Researcher: This site sets positively charged arginines and lysines beside exposed hydrophobic side chains and backbone groups available for hydrogen bonding, and a binder has to suit them all at once. The target is a (2Fe-2S)-binding protein from Myxococcota, possibly a single domain of it, and the binder is an antibody Fv.

The target sequence is: MPTVTIVSLVPGDGPKTAECRLGDTLFDAGAKVSAGIDTACVGKGTCGLCRVKIVAGAEHLNPFTDEERKHLGNVYHITKVRLACRCKLTGDVTIAVVRKK

The starting design is: VH: EVQLQESGPSLVKPSQTLSLTCSVTGDSLTFDAFSWIRKFPGNKLEYMGYIDFDGDTYYHPSLKSRISITRDTSKNQYYLQLNSVTTEDTATYYCARLSLDYWGQGTSVTVSS VL: DIVLTQSPATLSVTPGDSVSLSCRASQSVEDDLHWYQQKSHESPRLLIKYAKKLESGIPSRFSGSGSGTDFTLSINSVETEDFGMYFCQQSRTSTITFGGGTKLEIK

The two are predicted to dock like this:
């Protein structure tokens, strides 16, 4: 079972871990532990709000999708930012989020 | 609708620091990433760098020793500082969303004594 | 750095002509090639992303083609508002670069 480690970019917030199934999304993982990943489209990939940064385990995710290219633009190779709802798990991943208050 | 607007001086003396502000409305600096680009006389465009939603920055290697991009999330503004300018830094400076889909109007900066 | 070479430097046409603008990359950028228009006293405007995808709100007379190193922006039946500069831009590497531009001007 893939484990998603979710670290916060806000000082003082502790990390969270979610136990997931193969094929679950990073959005699903964040929802299990109330990580505060934003959304308006509830994981449909149409709003572009579910941004996370990949810290480790990028090889355990599907390639960068066309929906992500539409919303995140053309610079993923630098930023490592993905849409959590478009990332499907095949193994352990560590992500960083900015929590909404 | 996302809007970006540059502000700052139009004239800077050589060896001084160029400082520009980009004001962003319709989007948030804590959500998206934002860039600085410049256009030289003769229509050459140069990508200068960006600041990410978490405050991380990227700088073009040719500028890395003299460039700084910072932000104030409470004002939804981000800033360019370019140290030790020369006449070769004379250009129109643009702020833009990282995906380069929304650009400011541009601000003309001349470096001259 | 990936060098993008645009040709021709200037293209003089009459409204109603159809034109093609070339962008060649010094190494493969796959489909990470984007096209912008810049009219006098305006900021750049994104036309085409990922070589072929028309940006929302851009007229269908604009189209893009190519992959790898050889790319073309086509304008079917140029209109008077189309005159200006056109730039290609690659995002394949962290060092983003632009082409030198093609000026589309009235004959």
């Amino acid at each position: 079972m893939p484990t998603v480690t979710i670290v916060s970019l806000v000082p003082g917030d502790g990390p969270k871990t979610a136990e997931c199934r193969l094929g679950d999304t990073l959005f699903d993982a964040g929802a299990k532990v109330s990580a505060g990943i934003d959304t308006a489209c509830v994981g449909k990939g149409t709003c572009g709000l579910c941004r996370v940064k990949i810290v480790a385990g990028a090889e355990h995710l599907n390639p960068f999708t066309d929906e992500e290219r539409k919303h995140l633009g053309n610079v993923y190779h630098i930023t490592k930012v993905r849409l959590a709802c478009r990332c499907k798990l095949t193994g352990d991943v560590t992500i960083a989020v900015v929590r909404k208050k | 609708e996302v809007q970006l607007q540059e502000s700052g001086p139009s004239l800077v003396k050589p060896s001084q620091t160029l400082s520009l502000t980009c004001s962003v409305t319709g989007d948030s600096l804590t959500f998206d990433a934002f860039s600085w680009i410049r256009k030289f006389p003769g229509n050459k465009l140069e990508y200068m760098g960006y600041i990410d939603f978490d405050g991380d920055t990227y700088y073009h290697p040719s500028l890395k020793s003299r460039i700084s991009i910072t932000r104030d999330t409470s004002k939804n503004q981000y800033y360019l500082q370019l140290n030790s300018v020369t006449t070769e830094d004379t250009a129109t400076y643009y702020c833009a969303r990282l995906s380069l889909d929304y650009w400011g109007q541009g601000t003309s900066v001349t470096v001259s004594s | 750095d990936i060098v993008l070479t645009q040709s021709p430097a200037t293209l003089s046409v009459t409204p109603g002509d159809s034109v093609s603008l070339s962008c060649r990359a010094s190494q493969s950028v796959e489909d990470d090639l984007h096209w912008y228009q810049q009219k006098s006293h305006e900021s750049p405007r994104l036309l085409i992303k990922y070589a072929k995808k028309l940006e929302s709100g851009i007229p269908s007379r604009f189209s893009g083609s190519g992959s790898g190193t050889d790319f073309t922006l086509s304008i079917n039946s140029v209109e008077t508002e189309d005159f200006g500069m056109y730039f290609c831009q690659q995002s394949r590497t962290s060092t983003i670069t632009f082409g030198g531009g093609t000026k589309l001007e009235i004959k």

Modeller: Every structure and binding outcome here is a prediction, with no experiment behind it. Numbering runs sequentially along each chain, not by an antibody scheme. At the start, heavy D32 forms a salt bridge with target R51, heavy D52, D54 and D56 with target K53, and light D31 with target R69. Heavy F31, Y50 and F53 cover hydrophobic surface.

Researcher: What does S to R at position 91 of the light chain do?

Modeller: Predicted binding is reduced, so the starting design stays. This CDR-L3 serine hydrogen bonds to the backbone of target N74, whereas the arginine cannot be placed reliably. It is probably too long for a spot that suits a small polar group.

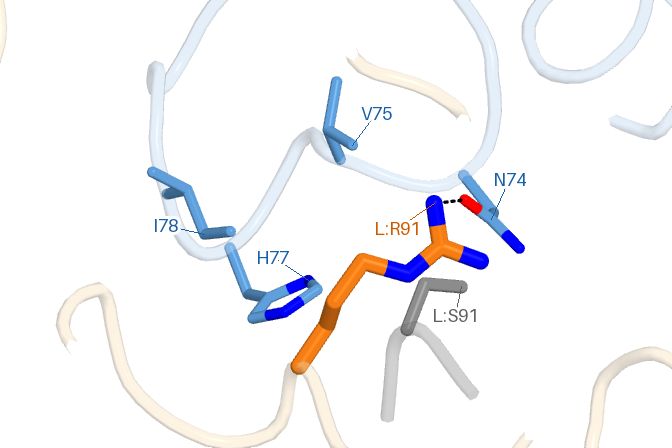
Light S to R at position 91 is shown with target N74, V75, H77 and I78, the old side chain in gray, the new in orange and the target's residues in blue. These views use one predicted model apiece and draw its polar contacts as dashes; the discussion ignores those that don't recur across predictions.

Researcher: And D to Y at position 32 of the light chain?

Modeller: That swap is expected to help, and the variant becomes the best design so far. In CDR-L1, the aspartate only grazes target H77, while the tyrosine rests against it, plausibly because it offers more nonpolar surface. Elsewhere, heavy F31 gains contact with target V98 and K100, although heavy D54 leaves target L9.

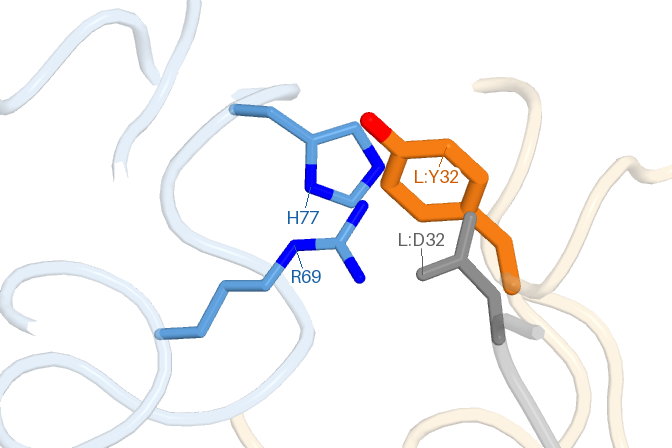
Light D to Y at position 32 is shown with target R69 and H77.

Researcher: How does D to Q at position 52 of the heavy chain fare?

Modeller: Predicted binding is improved, and the glutamine is carried forward. Its own contacts do not explain why: the CDR-H2 aspartate lies against target T79, and the glutamine only brushes target Y76, T79 and V81. The benefit may be indirect, since the backbone of heavy A33 now hydrogen bonds to target Y76 and light I96 meets target V75. Heavy F31, however, loses target V98 and K100.

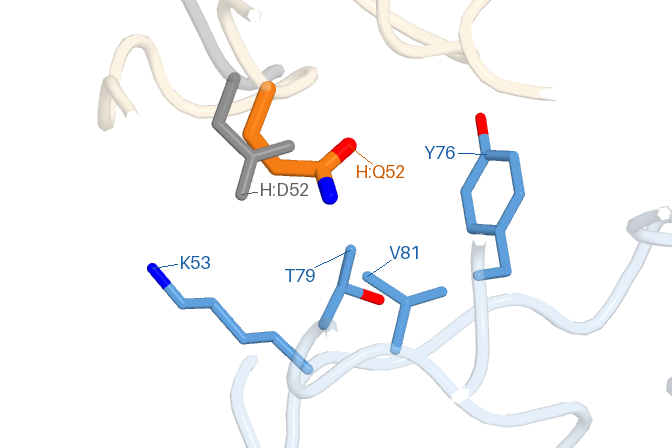
Heavy D to Q at position 52 is shown with target K53, Y76, T79 and V81.

Researcher: What about F to W at position 31 of the heavy chain?

Modeller: This variant is predicted to bind more tightly and is now the best design so far. The CDR-H1 phenylalanine covers target L49 and R51. Tryptophan keeps both, extends across target V98, R99 and K100, and adds a backbone hydrogen bond to target R51. Arginine and lysine have long hydrocarbon stems, so the larger ring system probably finds useful nonpolar surface even in this charged patch.

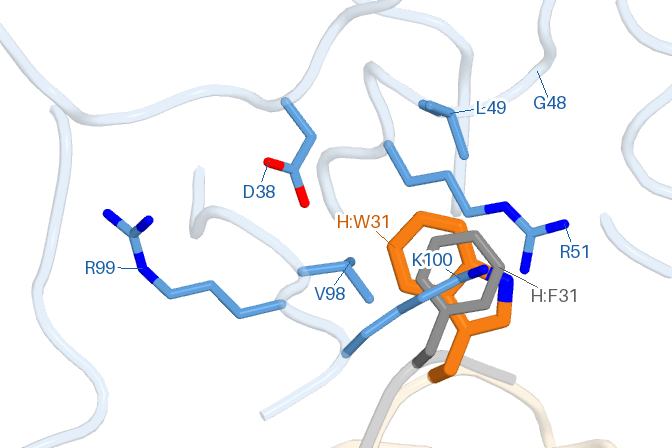
Heavy F to W at position 31 is shown with target L49, R51, V98, R99 and K100.

Researcher: What happens with Y to A at position 50 of the light chain?

Modeller: Predicted binding is essentially unchanged, and the tyrosine stays. From CDR-L2 it lies along target R69, G73 and N74 and hydrogen bonds to the backbone of that glycine, while alanine hardly reaches the target. Light Y32 gains a hydrogen bond to target Y76, which may compensate, but the contacts do not fully explain this tolerance.

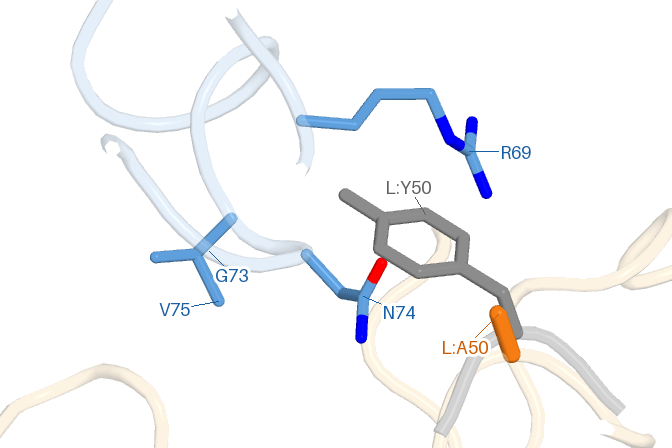
Light Y to A at position 50 is shown with target R69, G73, N74 and V75.

Researcher: And S to E at position 28 of the heavy chain?

Modeller: It is expected to make little difference, so serine remains. This CDR-H1 residue skims target K100 as serine and target K101 as glutamate. No salt bridge forms, which suggests that merely placing an acid near lysines adds little.

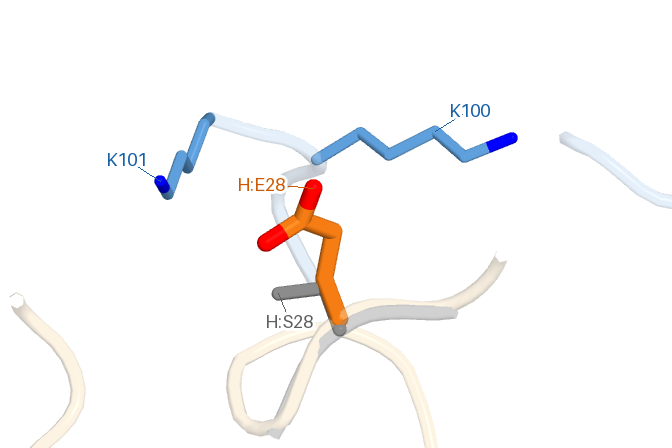
Heavy S to E at position 28 is shown with target K100 and K101.

Researcher: What comes of W to V at position 31 of the heavy chain?

Modeller: The variant is predicted to bind more weakly, and tryptophan is retained. Valine preserves the backbone hydrogen bond to target R51 but gives up the ring's coverage of target L49, R51 and V98 through K100. Together with the phenylalanine result, this points to side-chain area as what counts here.

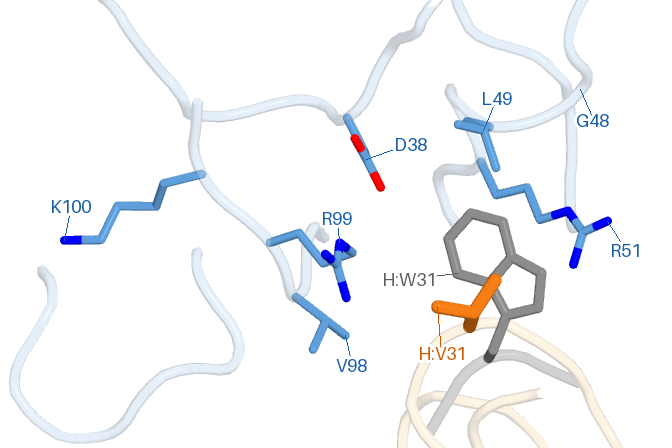
Heavy W to V at position 31 is shown with target L49, R51, V98, R99 and K100.

Researcher: How about Y to L at position 32 of the light chain?

Modeller: Predicted binding stays about level, and the best design so far keeps its tyrosine. Leucine loses the tyrosine's hydrogen bond to target R69 but still sits against target H77. That shared contact, which aspartate scarcely makes, seems to matter more than a hydroxyl or an aromatic ring.

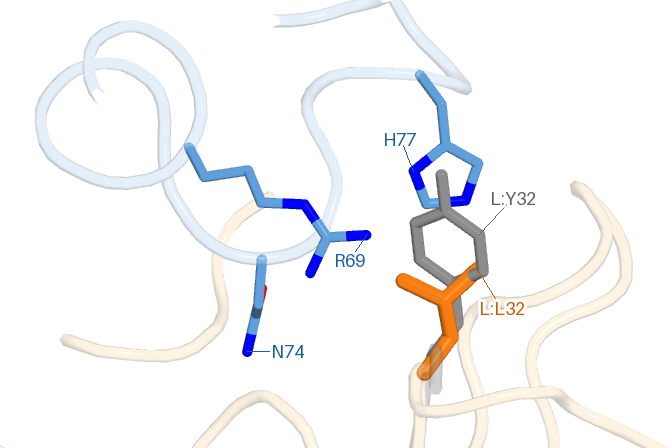
Light Y to L at position 32 is shown with target R69, N74 and H77.

Researcher: What does Q to Y at position 52 of the heavy chain do?

Modeller: Predicted binding is sharply reduced, so glutamine stays. In the best design so far, the glutamine touches target T79 and hydrogen bonds to both its backbone and its side chain. Tyrosine keeps the backbone bond and spreads onto target K53 and V81, but loses the side-chain bond. The rigid ring may fit this polar spot poorly despite touching more of the target.

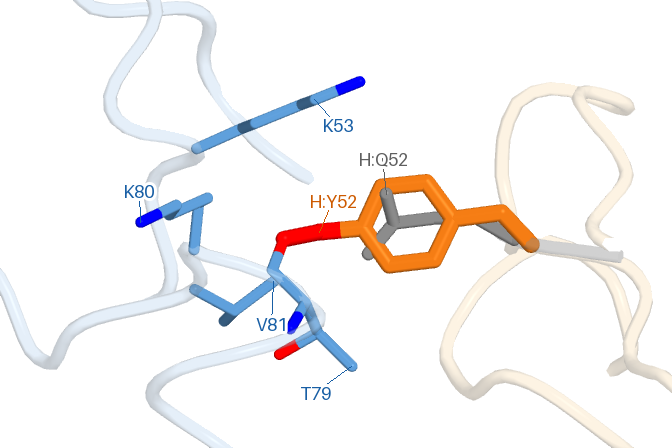
Heavy Q to Y at position 52 is shown with target K53, T79, K80 and V81.

Researcher: What if the heavy chain takes both W to E at position 31 and D to F at position 54?

Modeller: The pair is expected to hurt badly, and neither swap is kept. Glutamate retains only the backbone hydrogen bond to target R51, losing the tryptophan's broad coverage. In CDR-H2, the aspartate touches target L9 and forms a salt bridge with target K53; phenylalanine contacts both, plus target V52, V97 and V98, but cannot pair with the charge. Either loss could matter, and this variant cannot separate them.

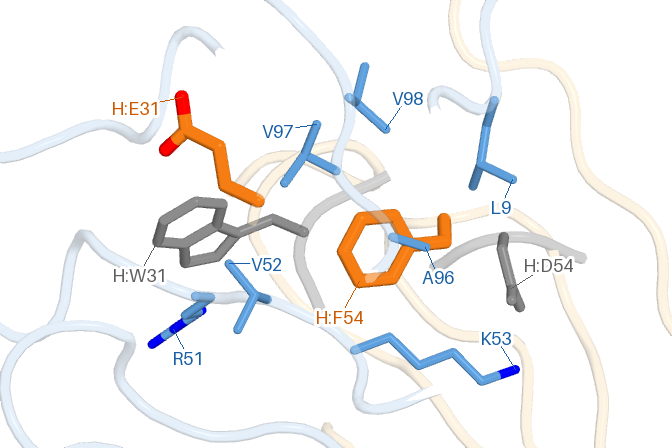
Heavy W to E at position 31 and D to F at position 54 are shown with target L9, R51, V52, K53, V97 and V98.

Researcher: And D to Y at position 54 of the heavy chain, on its own?

Modeller: That variant is predicted to bind far more weakly, so aspartate remains. Tyrosine leans on target L9 and K53 and hydrogen bonds to the backbone of target T79, but the salt bridge disappears, and heavy W31 loses target V98 and R99. Both variants with a ring here do poorly, consistent with target K53 needing an acidic partner at this position.

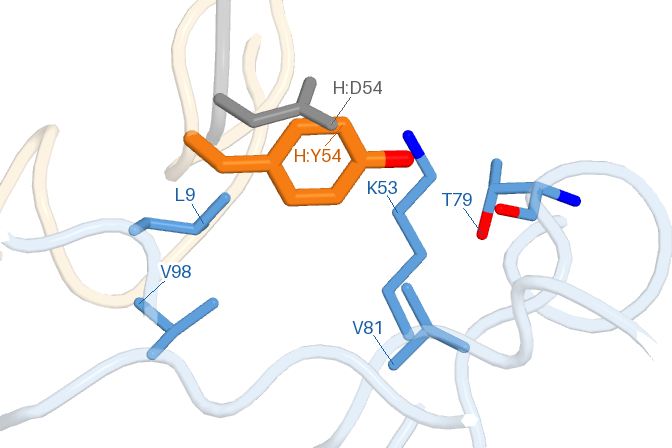
Heavy D to Y at position 54 is shown with target L9, K53, T79, V81 and V98.

Researcher: How does S to D at position 28 of the heavy chain turn out?

Modeller: Predicted binding is about unchanged, and serine stays. A glancing contact with target K100 gives way to one with target K101. Like glutamate, the shorter acid forms no salt bridge, probably because the position is too peripheral.

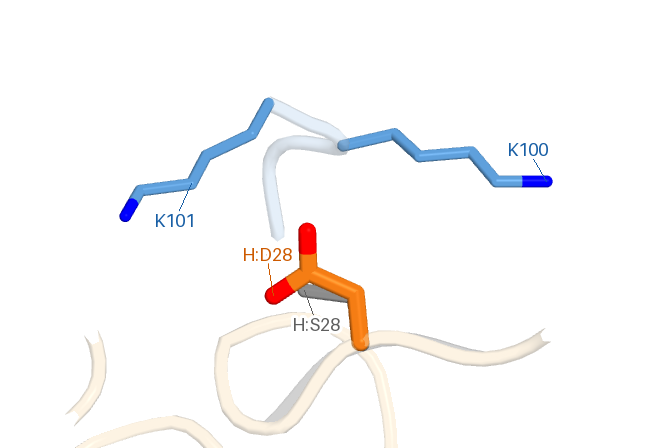
Heavy S to D at position 28 is shown with target K100 and K101.

Researcher: What about H to T at position 34 together with I to L at position 96, both in the light chain?

Modeller: Together they are expected to help, and both enter the best design so far. In CDR-L1, the histidine rests against target N74, whereas threonine hydrogen bonds to it, a natural pairing of hydroxyl and amide. In CDR-L3, leucine makes less contact with target I78 than isoleucine does. Meanwhile, light Y32 settles against target Y76 with a hydrogen bond, and heavy S99 trades a backbone hydrogen bond to target N74 for contact with target V75. The region may fit better overall, but neither swap can be credited alone.

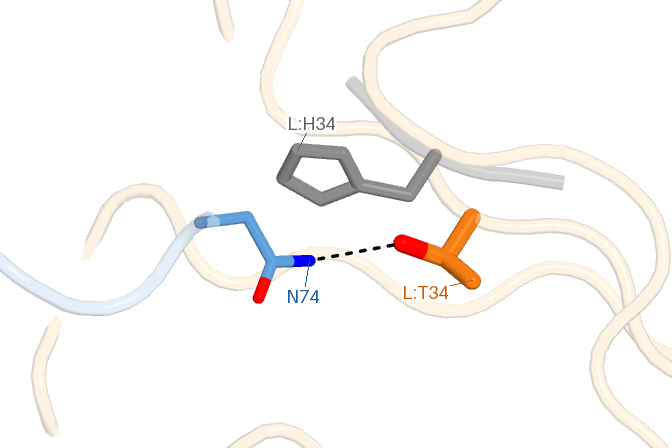
Light H to T at position 34 is shown with target N74.

Researcher: What follows from Y to H at position 58 of the heavy chain?

Modeller: Little change in binding is predicted, and the swap is not kept. Neither side chain holds a lasting contact with the target from this CDR-H2 position. Heavy Q52 gains a hydrogen bond to the backbone of target T79, without evident benefit.

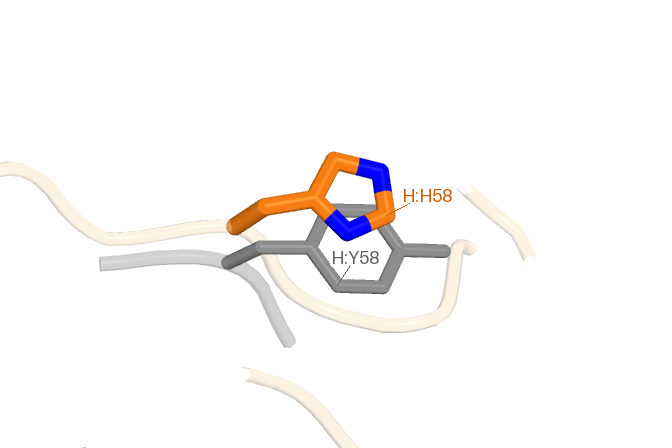
Heavy Y to H at position 58 is shown, with no target residue near enough to draw.

Researcher: And E to D at position 30 of the light chain?

Modeller: Predicted binding holds roughly steady, so glutamate stays. Neither acid engages the target consistently from this part of CDR-L1, and the charge is conserved, which probably explains the result.

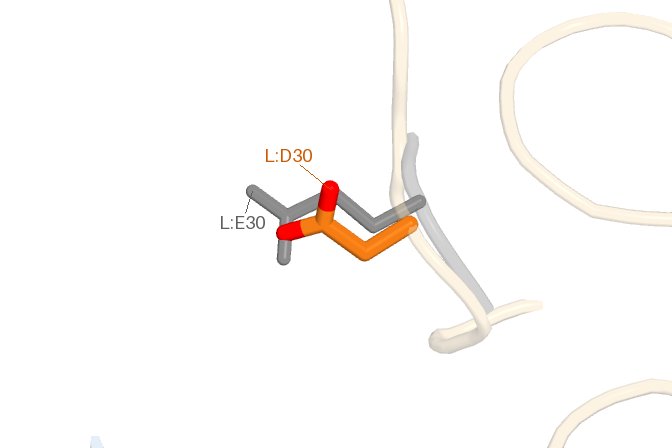
Light E to D at position 30 is shown, with no target residue near enough to draw.

Researcher: Which design comes out best overall?

Modeller: The one with heavy W31 and Q52 and light Y32, T34 and L96. Its predicted binding is greatly improved over the start, although the modelled interface carries only moderate confidence.

Its sequence is: VH: EVQLQESGPSLVKPSQTLSLTCSVTGDSLTWDAFSWIRKFPGNKLEYMGYIQFDGDTYYHPSLKSRISITRDTSKNQYYLQLNSVTTEDTATYYCARLSLDYWGQGTSVTVSS VL: DIVLTQSPATLSVTPGDSVSLSCRASQSVEDYLTWYQQKSHESPRLLIKYAKKLESGIPSRFSGSGSGTDFTLSINSVETEDFGMYFCQQSRTSTLTFGGGTKLEIK

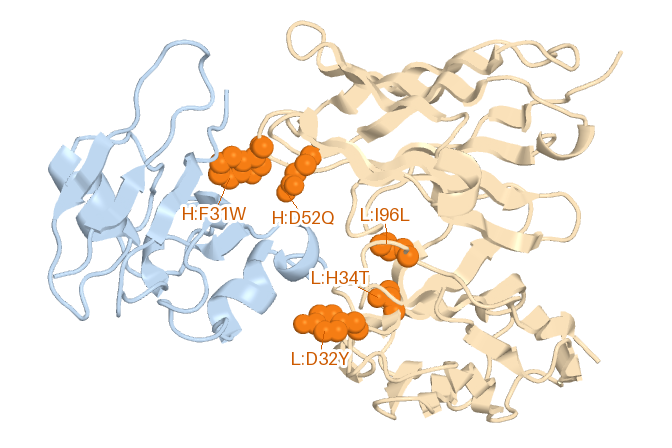
The whole final complex is shown with the target in pale blue, the binder in pale orange and the side chains that differ from the start as orange spheres.

Researcher: So what does this target want from a binder?

Modeller: The predictions favor a broad aromatic at heavy 31, spanning target L49, R51 and V98 through K100, and glutamine over aspartate or tyrosine at heavy 52, beside target T79. They favor keeping an acid at heavy 54 for target K53. Heavy D32, heavy D56 and light D31 supply further salt bridges, and heavy Y50 and F53 cover hydrophobic surface, though no variant tests them.

In the light chain, they favor tyrosine or leucine at 32 against target H77, and small polar residues at 91 and 34 to hydrogen bond with target N74, with light T34 supported only alongside light L96. Light 50 tolerates alanine, and the swaps at heavy 28, heavy 58 and light 30 matter little. The changes to avoid, on these predictions, are shrinking heavy 31, putting arginine at light 91 and, above all, placing an aromatic ring at heavy 52 or 54.